Researcher: The target is a DUF4251 domain-containing protein from Flavobacteriales: MFLTSCFSTRSVIDDNFLVDDSSYSIEGNYSITFYFPQPYGEMYADLEIYFEDNDIKSKVYWFDGEEYILIKINKTELIDNTVFIDLVDQEVGNVEMEVYFVDANSISGFYAGQFRLKGERIK

The starting binder is a nanobody: QVQLQESGGGVVGPGGSLRLACAFSGRTSSLKIEAWFRQTPGEERDFVAAIRVGSGSTSYGDFVEGRFTITRDNAKNTVNLQMNFLKPEDTADYYCAASEGRGGYPIELYWGQGTQVTVSS

Structure prediction before any mutation:
Amino acid sequence: MFLTSCFSTRSVIDDNFLVDDSSYSIEGNYSITFYFPQPYGEMYADLEIYFEDNDIKSKVYWFDGEEYILIKINKTELIDNTVFIDLVDQEVGNVEMEVYFVDANSISGFYAGQFRLKGERIK
Amino acid sequence: QVQLQESGGGVVGPGGSLRLACAFSGRTSSLKIEAWFRQTPGEERDFVAAIRVGSGSTSYGDFVEGRFTITRDNAKNTVNLQMNFLKPEDTADYYCAASEGRGGYPIELYWGQGTQVTVSS
């Protein structure tokens, strides 16, 4: 059984998601790298996670090779230790992004249930 | 809708050079990525090189080791693969490919017919 603790430790996320002014929260901006098969390779996005009236929200800015484009988000949910983001990919429609918080500065996850992603906190 | 035609394949000795070209025709304005793959019998296609049409950024398969260069001629609407210091291991059918997609989500690629490169001693 895990206990809630200060975010200064290596394992800052447990079974109960920690949002605490004295340590850190998952709110913030993250630089995302997607790992797609060739010829696509590495692709990039910026992810913002924030709370609005106790509801988790997100913004995703996809880098299309020339500029960052704000992507339509249908829904953002926090379930256990995972943030699920239902977004509208400009080319294929509805896609789900799964985001796991590895530590205070790092995330990992999946795009469309198949493609690995990793990210680092920008601020 | 998009047609791809390779040229420039042939036979060359070890250490030699070849320049492959791929001409794109049809509805080409939607293409985002143009690439080269190669295949030896009984194996899956290997990634050789890619170039992003807008930004011009390039990537290469590990085995290329700086020996090949992909470039795009916007005026001719062609992509070229300059292959230097060729080894017998580079013997393969070389395929031009293109995608209308920006990412790796499963969007089918357009493929050319292939051009044979043979490196023989």

Where do they meet?

Modeller: Numbering sequentially along each chain, nanobody residues Ile33, Ala35, Phe37, Phe47 and Leu109 surround the target's Pro39 loop, while Arg52 hydrogen-bonds to the target's Tyr40 backbone. CDR3 reaches the target's acidic Glu91 and hydrophobic Val92, Ala112 and Phe115. All structures and binding changes here are computed predictions, not measurements.

Researcher: The first round is I107G/E108D, in CDR3. Ile107 rests against the target's Glu91, and Glu108 has no steady partner. What happens?

Modeller: The pair is predicted to diminish binding sharply. No reliable pose emerges, so contacts cannot explain the loss.

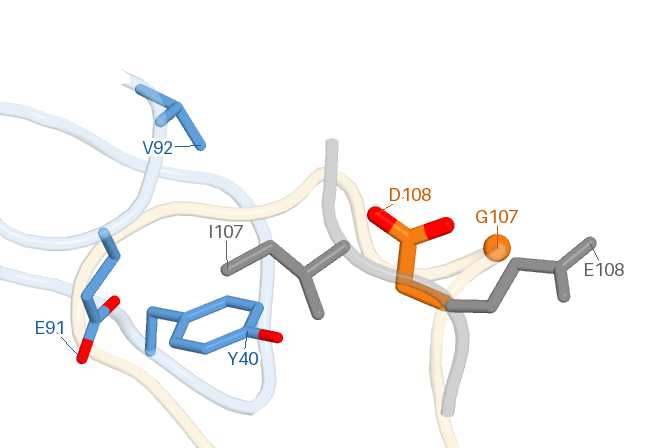
I107G/E108D overlaid on the earlier pose near Tyr40, Glu91 and Val92, with old side chains gray, new ones orange and target residues blue. Here and below, any dashes link polar atoms that lie close in one sampled model; the description keeps to bonds found in a majority of the models.

Researcher: And G101P/G104P? These CDR3 glycines only graze the target, Gly101 at Tyr40 and Glu91, Gly104 at Phe36 and Tyr40.

Modeller: They are predicted to boost binding greatly, and this becomes the current lead. Pro101 meets the target's Trp62, while Pro104 nestles among its Phe34, Trp62, Ile71, Asp89 and Tyr111. The nanobody's Lys32 also gains a salt bridge to target Glu66. Prolines probably stiffen the loop and supply nonpolar rings for this aromatic patch, though their shares are inseparable.

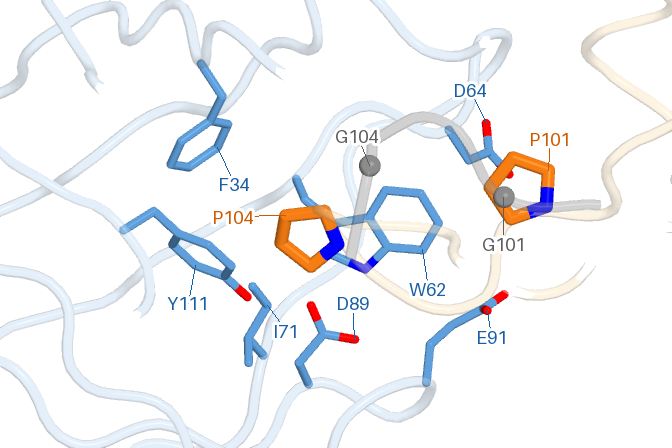
G101P/G104P near target Phe34, Trp62, Ile71 and Tyr111, with the old binder overlaid on the new pose.

Researcher: Next is L31I/R52K. Leu31 in CDR1 has no steady contact, and Arg52 in CDR2 now hydrogen-bonds to the target backbone at Tyr40 and Glu42.

Modeller: This is predicted to boost binding, so both substitutions join the current lead. Lys52 keeps those bonds and Ile31 still lacks a partner, leaving the gain unexplained.

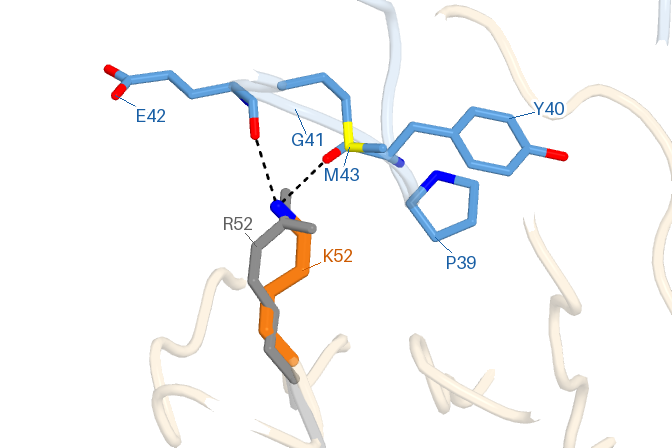
R52K beside target Tyr40, Glu42 and Met43.

Researcher: What about E100T/P101F? Glu100 brushes the target's Glu91, and Pro101 sits against its Trp62.

Modeller: Together they are predicted to diminish binding. Phe101 reaches the target's Tyr40 and Met43 as well as Trp62, and Thr100 makes little contact. But the nanobody's Ser59 loses a hydrogen bond to target Gln38, and its Lys32 switches from target Glu66 to Asp64. Extra packing may not repay a looser or shifted loop.

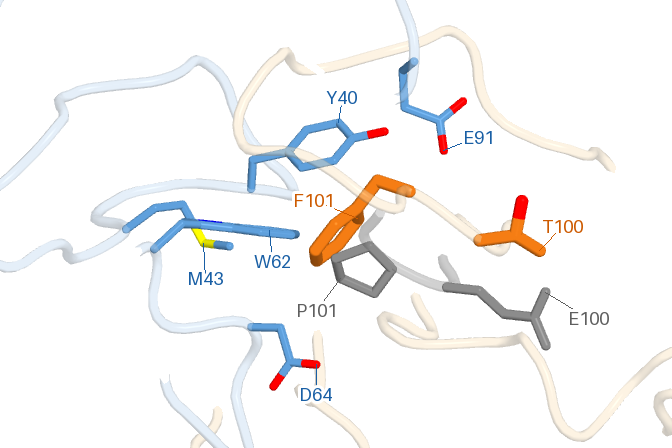
E100T/P101F near target Tyr40, Met43, Trp62 and Glu91.

Researcher: Take K52L/L109T. Lys52 makes those backbone bonds, and Leu109 in CDR3 lies against the target's Pro39 and Tyr40.

Modeller: Binding is predicted to diminish steeply, with no dependable pose. Leucine's side chain cannot donate hydrogen bonds and threonine offers less nonpolar surface, so either could loosen the hold on that target loop.

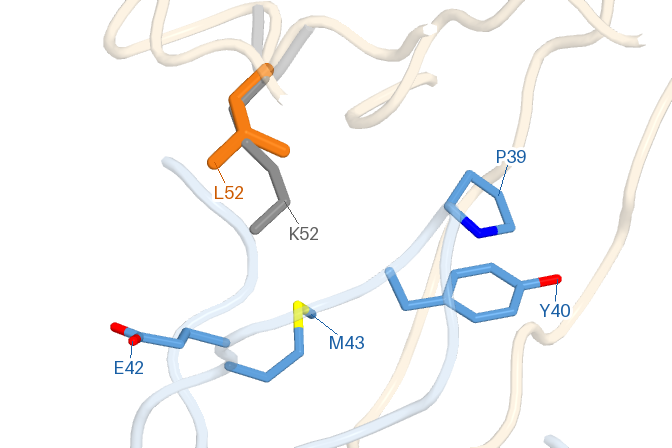
K52L overlaid on the earlier pose beside target Tyr40 and Glu42.

Researcher: How does I107G fare alone? In the current lead, Ile107 touches the target's Val92, and its backbone hydrogen-bonds to target Tyr40 and Glu91.

Modeller: It is predicted to boost binding and is carried forward. Gly107 keeps only the Tyr40 bond, but the nanobody's Tyr105 now settles against target Glu91 and Val92, perhaps using the freed space. The first round had both Asp108 and a different background, so either could explain the contrast.

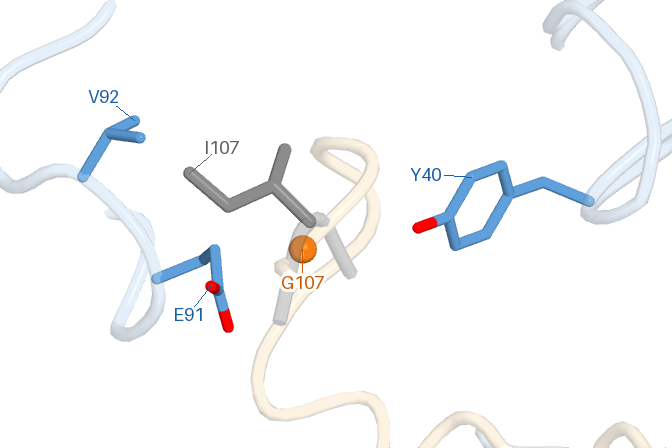
I107G near target Tyr40, Glu91 and Val92.

Researcher: Now R102I/G103L. Arg102 lies against the target's Gln90 and forms a salt bridge with Glu91, while Gly103 skims its Trp62 and Asp89.

Modeller: These are predicted to diminish binding substantially. Ile102 makes a backbone hydrogen bond to target Trp62, and Leu103 contacts target Ile71 and Asp89. The salt bridge disappears and both introduced prolines lose packing, suggesting lost charge pairing compounded by crowding.

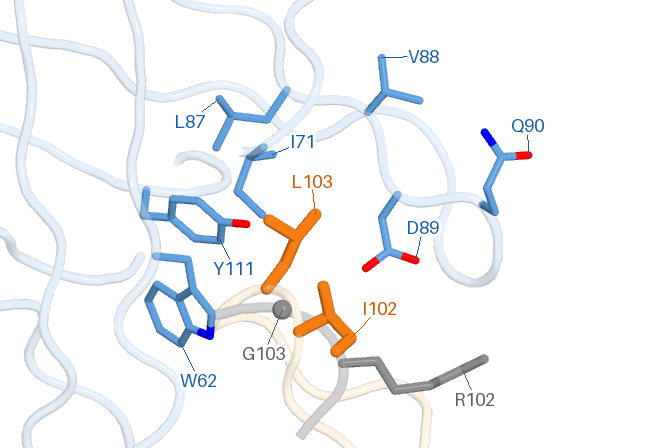
R102I/G103L near target Trp62, Ile71, Asp89 and Gln90.

Researcher: What of I33W/G103V? Ile33 in CDR1 presses on the target's Pro39 and Tyr40, and Gly103 makes only its glancing contacts.

Modeller: The combination is predicted to diminish binding severely. No convincing pose remains. Both side chains grow, so crowding is plausible, but its source is uncertain.

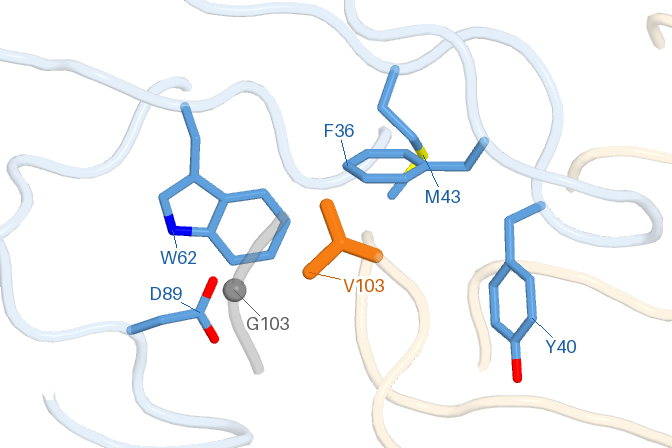
G103V overlaid on the earlier pose near target Trp62 and Asp89.

Researcher: Consider R102W, replacing just the arginine that meets the target's Gln90 and Glu91.

Modeller: That alone is predicted to diminish binding greatly. Trp102 still touches Gln90 but forms no salt bridge, and the nanobody's Glu108 ends up near the target's like-charged Glu91. The positive charge seems to matter more than bulk.

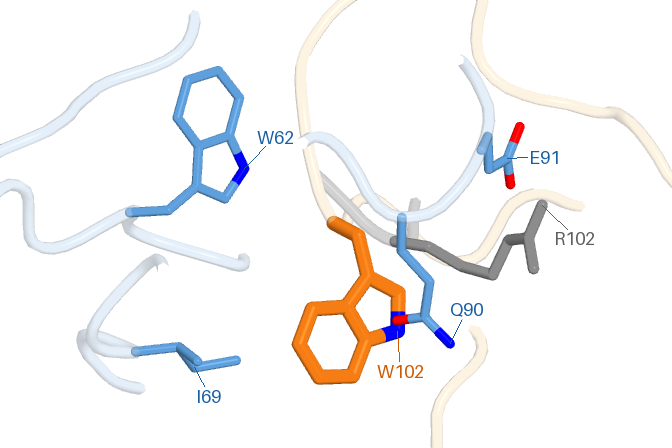
R102W beside target Gln90 and Glu91.

Researcher: And R102N, at that same arginine?

Modeller: Asparagine is predicted to diminish binding too, though less than tryptophan. It touches both target residues and hydrogen-bonds to Glu91, which probably replaces part of what the salt bridge provides.

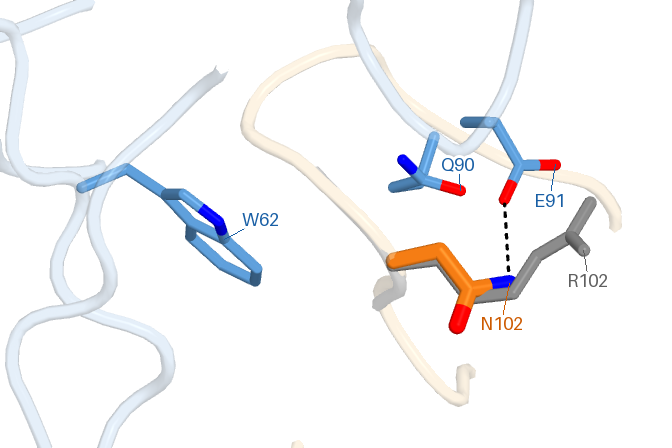
R102N beside target Gln90 and Glu91.

Researcher: Next comes G103E/Y105F. Gly103 sits near the target's Trp62 and Asp89. Tyr105 lies against target Glu91, Val92, Tyr111, Ala112 and Phe115, with a backbone hydrogen bond to Asp89.

Modeller: The pair is predicted to diminish binding heavily. Phe105 retains the hydrophobic contacts, but its backbone bond moves to target Tyr111. Glu103 hydrogen-bonds to the target's Gln90 backbone yet sits close to Asp89. Repulsion between those acids is a likely cost, although the missing tyrosine hydroxyl may also count.

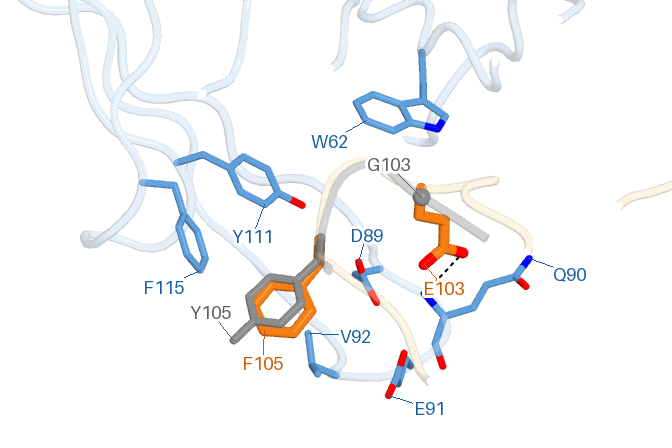
G103E/Y105F near target Asp89, Gln90, Val92 and Tyr111.

Researcher: What does G107A do? Gly107 has its backbone bond to the target's Tyr40.

Modeller: It is predicted to leave binding essentially unchanged, so the current lead keeps glycine. Ala107 preserves the bond and touches target Glu91. There seems to be room for a methyl group, without any clear benefit.

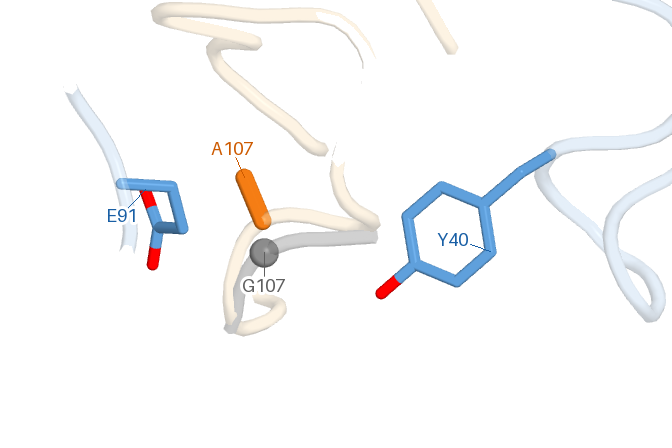
G107A near target Tyr40 and Glu91.

Researcher: Then G54Y/P104K. Gly54 in CDR2 grazes the target's Gly65, and Pro104 is now surrounded by target Phe34, Phe36, Trp62, Ile71 and Tyr111.

Modeller: These are predicted to diminish binding markedly. Tyr54 gains contact with target Gly65 and Glu66, but Lys104 hardly touches the target, and the nanobody's Pro101 and Tyr105 lose packing. A long, charged side chain probably suits that hydrophobic pocket poorly.

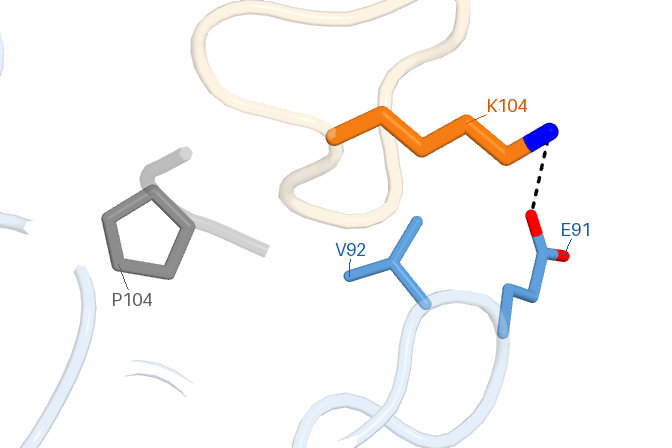
P104K near target Glu91 and Val92, with the old binder overlaid on the new pose.

Researcher: How about G103W/P104R, changing the lightly contacting glycine and the pocket proline together?

Modeller: Again, binding is predicted to diminish sharply. Trp103 reaches the target's Trp62, while Arg104 merely brushes its Glu91. As with lysine, the pocket contacts vanish, which may outweigh the new aromatic contact.

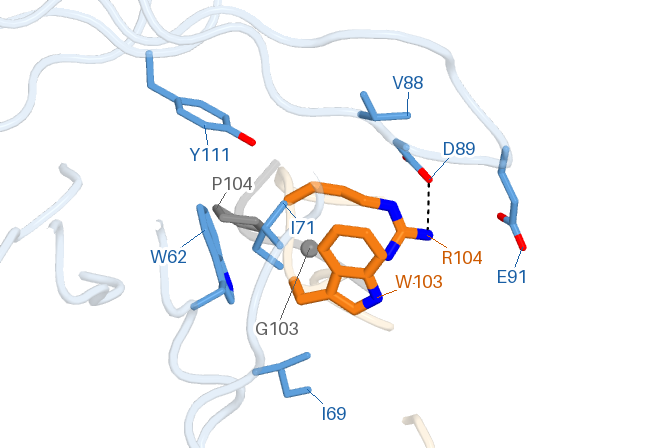
G103W/P104R near target Trp62, Ile71, Glu91 and Tyr111.

Researcher: Take I33L/Y105N. Ile33 meets the target's Pro39 and Tyr40, and Tyr105 covers its patch around Val92 and Phe115.

Modeller: This is predicted to diminish binding drastically, and the pose becomes uncertain. Small, polar asparagine seems a poor cover for that patch, but leucine's different branching could contribute.

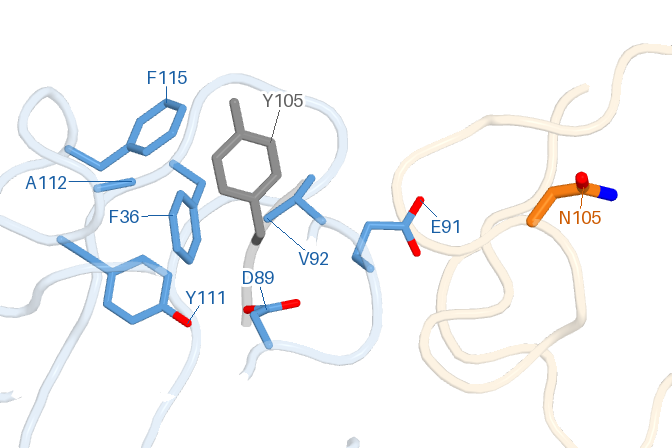
Y105N overlaid on the earlier pose near target Val92, Tyr111 and Phe115.

Researcher: And S99L? Ser99 in CDR3 now has only slight contact with the target's Tyr40.

Modeller: Leucine is predicted to diminish binding. It does rest against Tyr40, and the nanobody's Arg102 gains a hydrogen bond to the target's Gln90 backbone, so the contacts do not account for the decline.

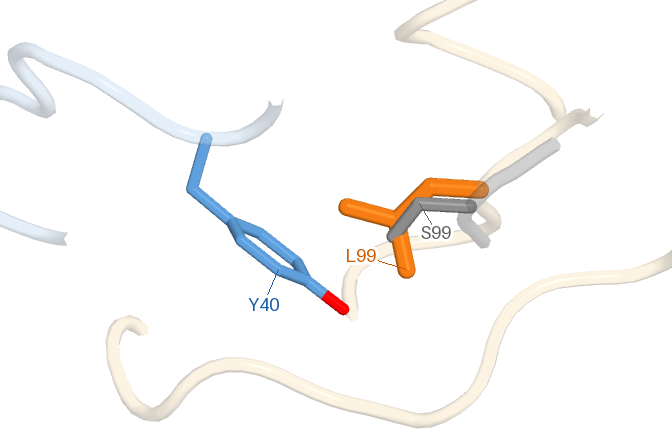
S99L beside target Tyr40.

Researcher: What about P104S/P106M? Pro104 occupies the pocket, and Pro106 lies against the target's Phe36, Tyr40 and Phe115.

Modeller: Replacing both is predicted to diminish binding greatly. Ser104 hydrogen-bonds to target Asp89 but loses Phe34 and Ile71, while Met106 trades its aromatic neighbours for target Val92. New hydrogen bonds apparently cannot offset the lost ring packing and rigidity.

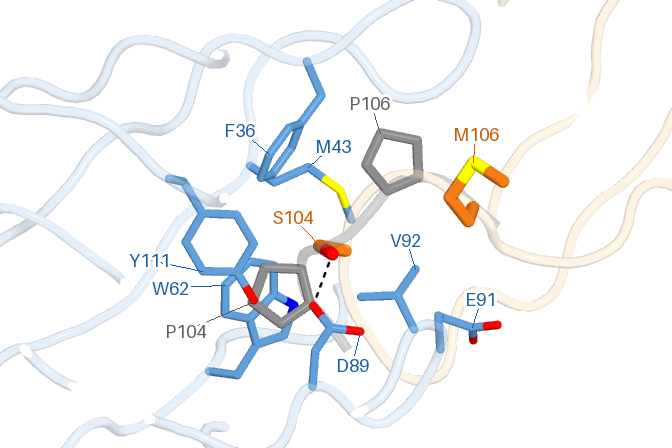
P104S/P106M near target Phe36, Trp62, Asp89 and Val92.

Researcher: Now R102S/Y105K. Arg102 pairs with the target's Glu91, and Tyr105 spans its Val92, Tyr111, Ala112 and Phe115.

Modeller: The substitutions are predicted to diminish binding substantially. Both turn to target Asp89, Ser102 with a hydrogen bond and Lys105 with a salt bridge. Those probably fall short of replacing their lost contacts with target Glu91, Ala112 and Phe115.

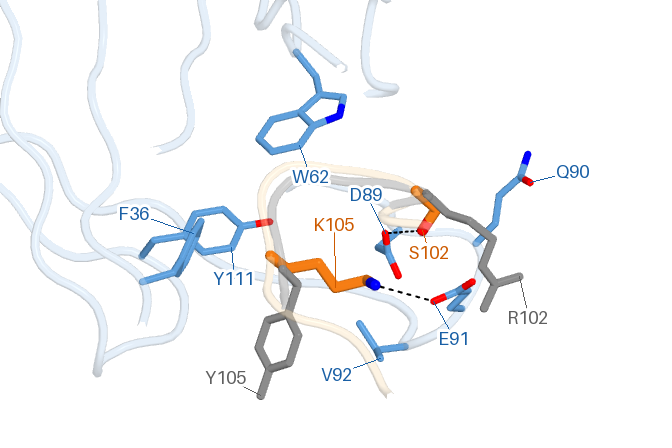
R102S/Y105K near target Asp89, Glu91, Val92 and Tyr111.

Researcher: Which design is best overall?

Modeller: The one carrying L31I/R52K/G101P/G104P/I107G, which has a confidently modelled interface and is predicted to bind far better than the start: QVQLQESGGGVVGPGGSLRLACAFSGRTSSIKIEAWFRQTPGEERDFVAAIKVGSGSTSYGDFVEGRFTITRDNAKNTVNLQMNFLKPEDTADYYCAASEPRGPYPGELYWGQGTQVTVSS

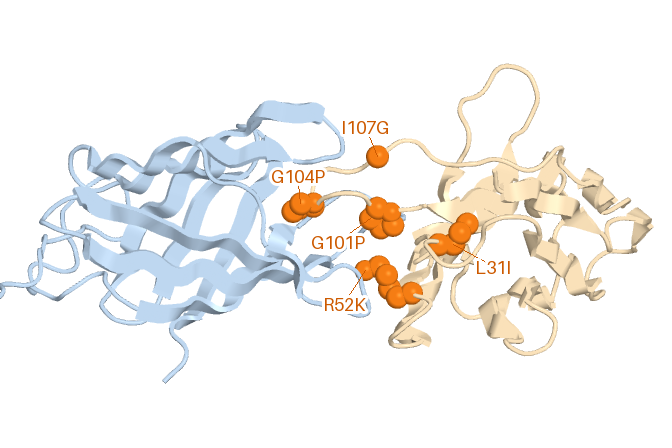
The whole final complex, with the target pale blue, the binder pale orange and side chains that differ from the start as orange spheres.

Researcher: So what does this target want from a binder?

Modeller: The predictions favor a compact, proline-rich CDR3 against the target's aromatic surface: Pro101 on Trp62, Pro104 in the pocket lined by Phe34, Trp62 and Tyr111, and Pro106 against Phe36, Tyr40 and Phe115. They favor aromatic Tyr105 over the target's Val92 patch, positively charged Arg102 beside its Glu91, and small residues at binder positions 99, 103 and 107. Around the target's Pro39 loop, the best design keeps nonpolar Ile33, Phe37, Phe47 and Leu109, with Lys52 donating hydrogen bonds to the target backbone.

The clearest thing to avoid is losing the charge at binder position 102. Bulk or acid at 103, charge at 104 and nonaromatic residues at 105 also look unfavorable, though that evidence comes only from paired substitutions. Added contacts alone do not ensure better predicted binding.